Client: My target is a DUF2358 domain-containing protein from Agarivorans: MSITASAPHIVKQLEQFYSELGMAQVERLSDIYADDIEFIDPLHHLHGLQDLRSYFEHLLQNTSQCHFEFHSRLIAEGEFSLTWQMQFAHPKLGNGRILSLDGISHLKFNDKIYYHRDYYDVSAMLHDHIPVIGWLSKKLKNGLAQ

The starting design is a 64-residue minibinder: NEYDFVFNLVKFWLPEVEEYIRLIKRYLDEHPDGPDYDEFLRAYEELLRIEEEYRAYLEEEARQ

In silico complex, binder last:
Amino acid sequence: MSITASAPHIVKQLEQFYSELGMAQVERLSDIYADDIEFIDPLHHLHGLQDLRSYFEHLLQNTSQCHFEFHSRLIAEGEFSLTWQMQFAHPKLGNGRILSLDGISHLKFNDKIYYHRDYYDVSAMLHDHIPVIGWLSKKLKNGLAQ
Amino acid sequence: NEYDFVFNLVKFWLPEVEEYIRLIKRYLDEHPDGPDYDEFLRAYEELLRIEEEYRAYLEEEARQ
Repeated sequence: MSITASAPHIVKQLEQFYSELGMAQVERLSDIYADDIEFIDPLHHLHGLQDLRSYFEHLLQNTSQCHFEFHSRLIAEGEFSLTWQMQFAHPKLGNGRILSLDGISHLKFNDKIYYHRDYYDVSAMLHDHIPVIGWLSKKLKNGLAQ
Repeated sequence: NEYDFVFNLVKFWLPEVEEYIRLIKRYLDEHPDGPDYDEFLRAYEELLRIEEEYRAYLEEEARQ
């Protein structure tokens, strides 16, 4: 059960930032993230607002239909976690089909977020979106079960 | 590019696709009369198309 009525304002600010993500939001990164933000995911390790700005600029320039949907929250003093799904497309990848990524973020804050770490399974995303790989995985699994 | 999420995602995926191609090719070479040969051959051909798509994407983005 999520306790949204008692959530710190920064949690709602973060969710709104991602739900309305665009260049206007990128210009306001410092409203949410500390100057010395440490931002980590399976593919990146970024330090400071300049690195983070570059990350979001590339994300917006190199994707279409980039959208985040937030599900569950776990909130404690000075930190929180959010589960989410990201959807995006790229016109030169899979003929522009929508790709989905499920993940969880762990964030730490005082007045602003100074630590943000995303956890997601990059390989599982490949397996979920490439039918031939899903088919092959099932063939191997059925063989092992026999 | 160290900041490009999509580029780095495809860069991570390409060697995994190549590993599946290698495994299927070995299976096809070792089982020319296998009951599932045609299904595995079609999977192999599809993975080769995906490999080319990812390689072309990475090469094009690297030039920018």

How does it sit?

Consultant: The structures and binding effects here are a model's predictions, presumably reasonable but not measured. The binder uses two helices. Near its N-terminus, Tyr3 lies against target Leu46 and His58, and Phe5 sits among target Leu43, Leu59, Met86 and Phe88. The first helix continues past target Val122, Leu126 and Leu136, while the second runs back from target Trp135 to Lys92.

Client: Would isoleucine in place of Glu60, late in the second helix, hurt the binder's grip?

Consultant: No, binding should hold steady. A salt bridge to target Lys92 becomes a glancing contact, so that charge pair appears dispensable. The starting sequence remains our working design.

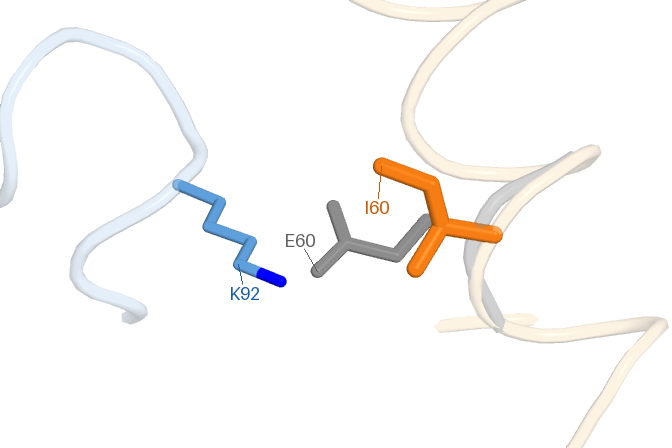
Isoleucine in place of Glu60 beside target Lys92, with the old side chain gray, the new one orange and target residues blue. These views use one predicted model apiece and draw its polar contacts as dashes; only those that persist from model to model count as bonds in the text.

Client: Does lysine in place of Phe5, in the first helix, leave binding unchanged?

Consultant: No, predicted binding goes down. Lysine forms a salt bridge with target Asp41 and a hydrogen bond with Tyr120, but gives up target Leu43, Leu59 and Phe88. The polar links probably cannot repay burying a charge where a ring fitted.

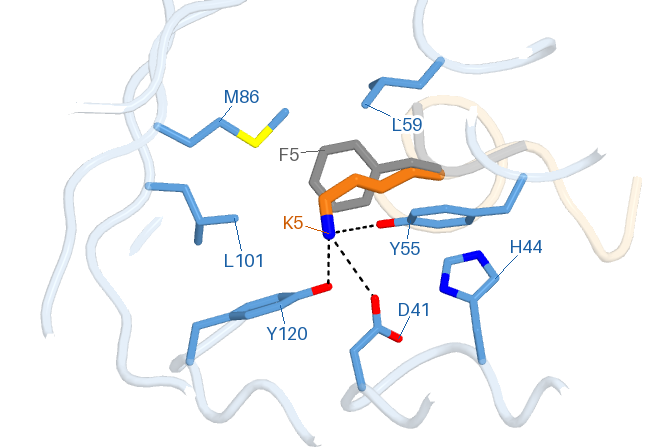
Lysine in place of Phe5, among target Asp41, Leu59, Met86 and Tyr120.

Client: Would isoleucine in place of Tyr54, in the second helix, strengthen the grip?

Consultant: No, it is predicted to weaken the grip greatly. Tyrosine rests against target Leu93, whereas isoleucine finds no lasting partner. The shorter, branched side chain seems unable to reach that target loop.

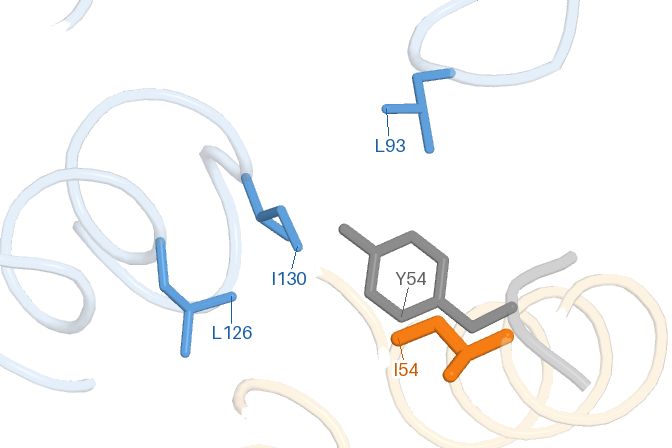
Isoleucine in place of Tyr54, with target Leu93, Leu126 and Ile130.

Client: Would a variant with methionine in place of Tyr20 and arginine in place of Ala43 hurt the grip?

Consultant: Yes, it should weaken binding. Methionine keeps the first helix against target Ile133 and Leu136 but loses the hydrogen bond to His127. On the second helix, arginine retains target Trp135 and adds Val132, while binder Ile50 leaves target Ile130. Either substitution could be responsible.

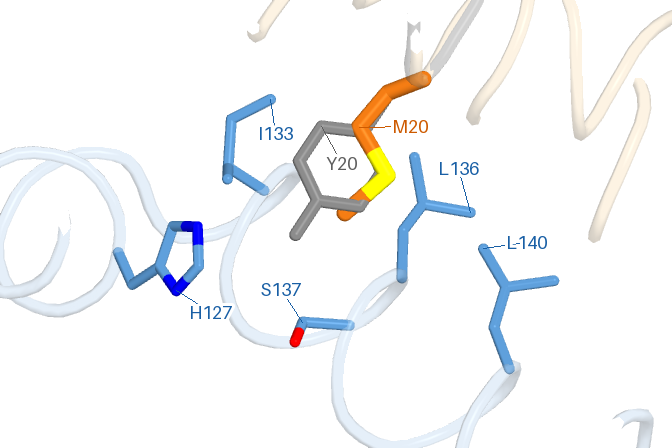
Methionine in place of Tyr20, near target His127, Ile133 and Leu136.

Client: Does glutamate in place of Asp36, between the binder's helices, leave binding unchanged?

Consultant: Yes, it is essentially unchanged in the model. Both acids form a salt bridge with target Lys139, so the extra length apparently adds nothing. Aspartate stays.

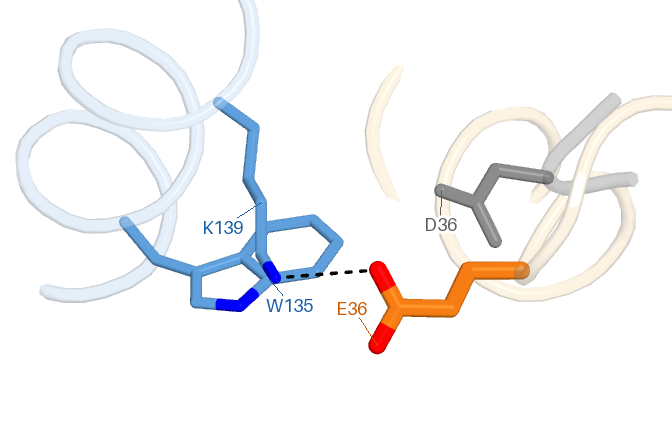
Glutamate in place of Asp36, with target Trp135 and Lys139.

Client: Would methionine in place of Phe5, with aspartate in place of Asn8, strengthen the grip?

Consultant: No, the modelled grip weakens. Aspartate preserves the hydrogen bond to target His44, but methionine reaches only target Tyr55 and Met86. Binder Tyr3 also loses its hydrogen bond to target Asp51. A poorly filled pocket would fit the lysine result, although aspartate may contribute.

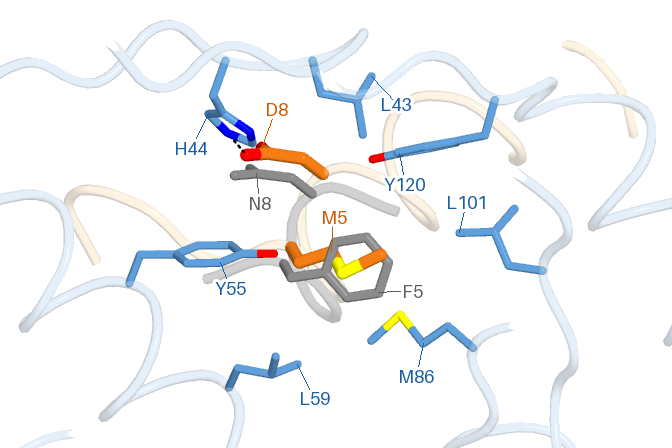
Methionine in place of Phe5 and aspartate in place of Asn8, with target Leu43, His44, Tyr55 and Met86.

Client: Would leucine in place of Tyr3, with glutamine in place of Glu46, hurt the grip?

Consultant: Yes, weaker binding is expected. Leucine only skims the surface that tyrosine covered and cannot hydrogen-bond to target Asp51. Glutamine keeps the second helix's contact with target Val132, so suspicion falls on the leucine, without proof.

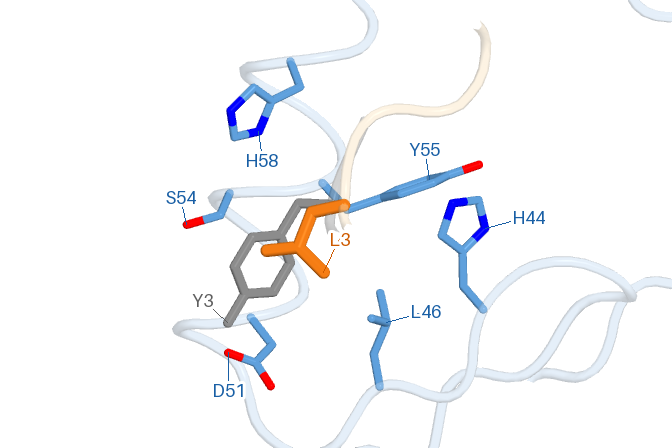
Leucine in place of Tyr3, facing target Leu46, Asp51, Ser54 and His58.

Client: Does serine in place of Ile24, late in the first helix, leave binding unchanged?

Consultant: No, predicted binding goes up. Serine only grazes target Leu136, which isoleucine pressed against, but binder Tyr20 and Leu23 now reach target Leu140. Removing bulk may let these neighbours settle against the target helix. Ser24 joins the working design.

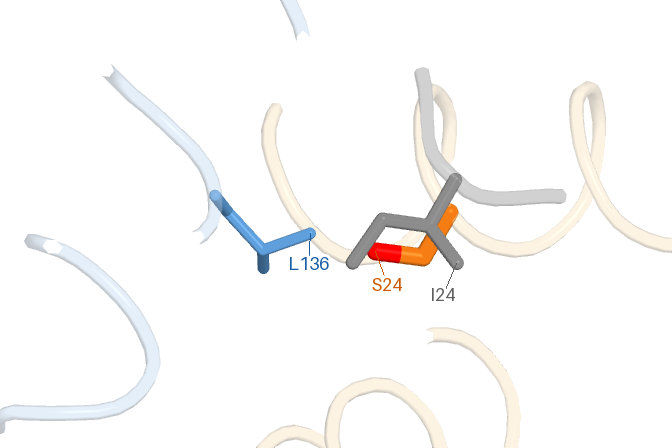
Serine in place of Ile24, beside target Leu136.

Client: Would aspartate in place of Glu39, early in the second helix, strengthen the grip?

Consultant: No, computed binding stays roughly where it was. Either acid leans on target Trp135, so the shortening seems unimportant. Glutamate stays.

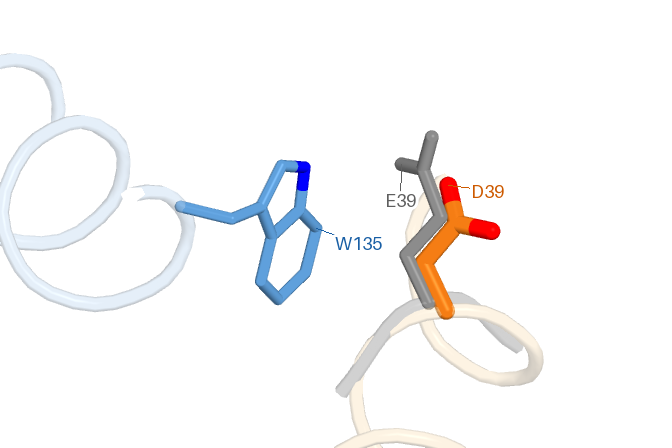
Aspartate in place of Glu39, beside target Trp135.

Client: Would leucine in place of Asp36 hurt the grip?

Consultant: No, binding should hold steady. Leucine gives up the salt bridge and merely brushes target Lys139, suggesting that this loop's charge pair contributes little. The working design is unchanged.

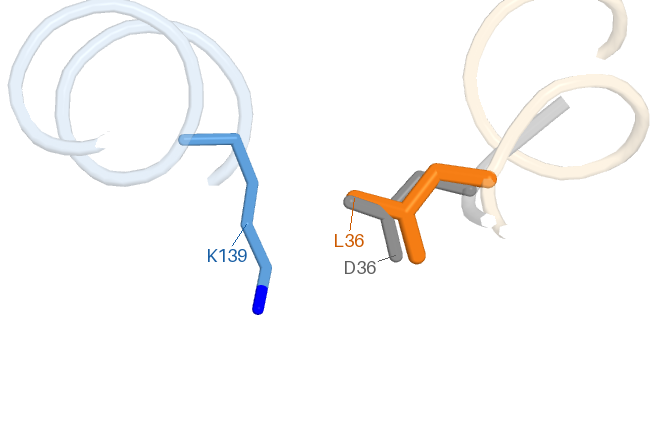
Leucine in place of Asp36, near target Lys139.

Client: Does serine in place of Leu9, with tyrosine in place of Glu39, leave binding unchanged?

Consultant: No, modelled binding drops. Leucine on the first helix nestles among target Leu43, Phe88 and Met125, a greasy patch that small, polar serine hardly reaches. Tyrosine still meets target Trp135. Losing leucine is the likelier cause, though the pair leaves that open.

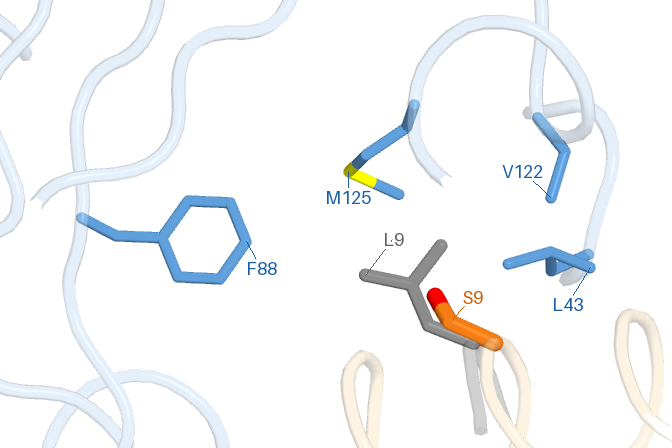
Serine in place of Leu9, with target Leu43, Phe88 and Met125.

Client: Would glutamate in place of Ala43 strengthen the grip?

Consultant: No, the grip is predicted to weaken. This position's contact shifts from target Leu136 to Val132, and binder Tyr20 loses target Leu136 and Leu140. A long, charged side chain probably suits this hydrophobic surface poorly, consistent with the earlier arginine variant.

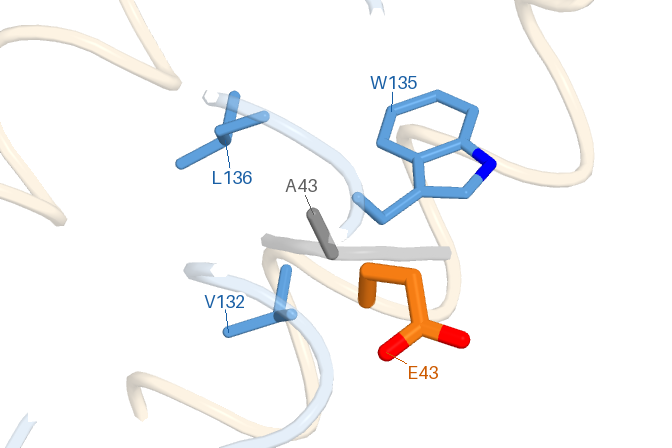
Glutamate in place of Ala43, with target Val132, Trp135 and Leu136.

Client: Would tyrosine in place of Ser24 hurt the grip?

Consultant: Yes, it should weaken binding. The ring lies against target Leu136 and Leu140, and its hydroxyl bonds to Ser137. However, binder Tyr20 loses both those leucines, and binder Phe40 loses target Trp135. Bulk here appears to gain contacts at its neighbours' expense.

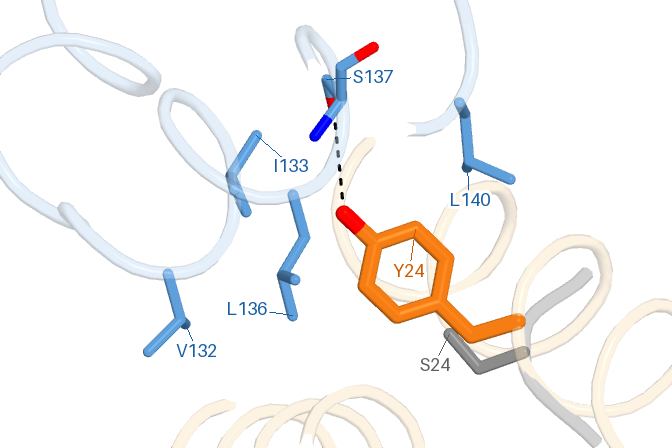
Tyrosine in place of Ser24, with target Leu136, Ser137 and Leu140.

Client: Does glutamate in place of Ser24, with leucine in place of Glu53, leave binding unchanged?

Consultant: No, predicted binding falls sharply. Glutamate, like serine, scarcely meets target Leu136. On the second helix, Glu53 touched target Leu93 and hydrogen-bonded to the backbone of Gly94, and leucine does neither. That lost attachment may matter, but so may the added size and charge at position 24.

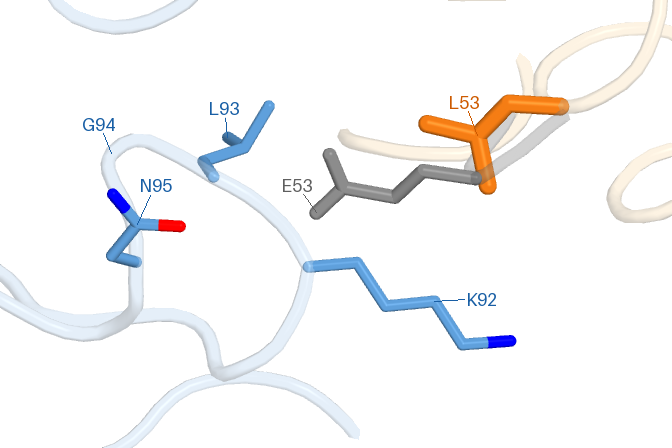
Leucine in place of Glu53, near target Lys92, Leu93 and Gly94.

Client: Would tyrosine in place of Trp13, with asparagine in place of Glu16, strengthen the grip?

Consultant: Yes, it is predicted to strengthen binding. Midway along the first helix, tyrosine keeps tryptophan's hydrogen bond to the target's Val122 backbone, adds one to His129, and trades target Met125 for Leu93 and Ile130. Asparagine stays against target Leu126 but lacks glutamate's bond to Ser123. Binder Tyr54 also gains a hydrogen bond to the target's Lys92 backbone. The credit cannot be divided, and both substitutions enter the working design.

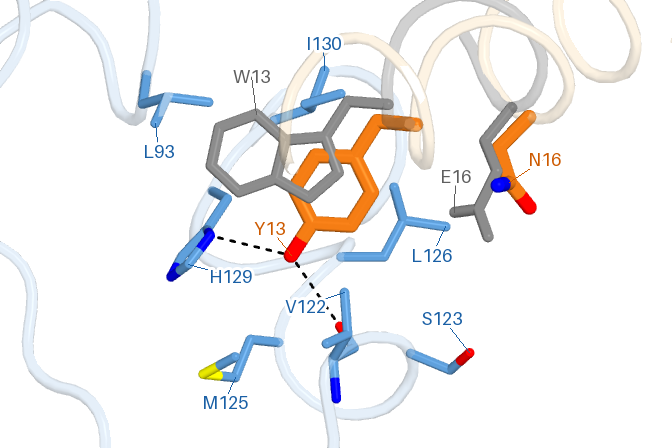
Tyrosine in place of Trp13 and asparagine in place of Glu16, with target Val122, Ser123, Leu126 and His129.

Client: Would valine in place of Leu9, with phenylalanine in place of Tyr13, hurt the grip?

Consultant: Yes, much weaker binding is expected. Lacking the hydroxyl, phenylalanine loses the hydrogen bonds to target Val122 and His129. Valine meets target Met125 instead of Leu43, and binder Tyr54 loses its backbone bond. The hydroxyl plausibly matters, though valine may share the blame. Neither is kept.

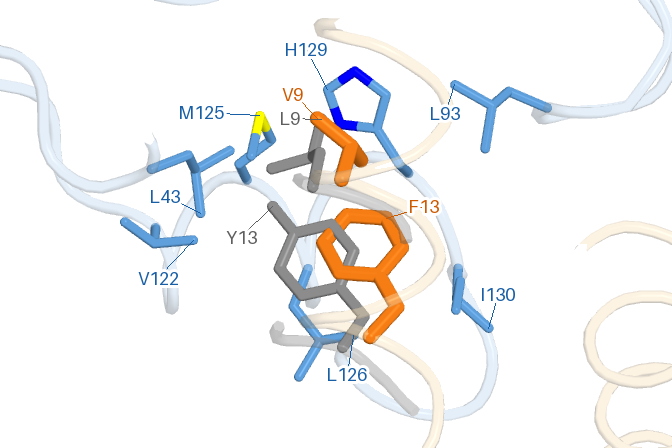
Phenylalanine in place of Tyr13 and valine in place of Leu9, with target Leu43, Val122, Met125 and His129.

Client: Which design comes out best overall?

Consultant: The one carrying Tyr13, Asn16 and Ser24, which has a confidently modelled interface and is predicted to bind far better than the start: NEYDFVFNLVKFYLPNVEEYIRLSKRYLDEHPDGPDYDEFLRAYEELLRIEEEYRAYLEEEARQ

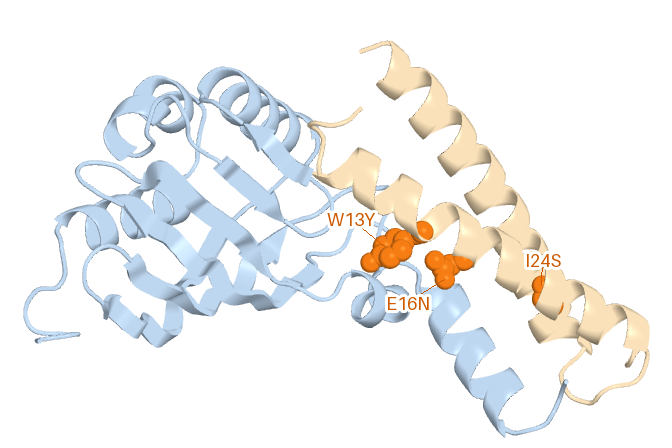
The final complex, with the target pale blue, the binder pale orange and side chains that differ from the start as orange spheres.

Client: What does this target want from a binder?

Consultant: The predictions favor aromatic anchors: binder Phe5 in the hydrophobic pocket around target Leu59 and Met86, and binder Tyr54 against the target's Lys92 loop. Paired substitutions suggest, less firmly, a ring able to hydrogen-bond at binder position 13, best as tyrosine alongside Asn16. They also support keeping binder Tyr3, Leu9, Tyr20 and Glu53.

Facing the target helix around Leu136, the predictions favor small residues, binder Ser24 and Ala43, which seem to let binder Tyr20 make close contact. The salt bridges from binder positions 36 and 60 appear optional. They argue against putting charge in the hydrophobic pocket, shortening the anchors, or adding bulk that costs neighbouring residues their contacts.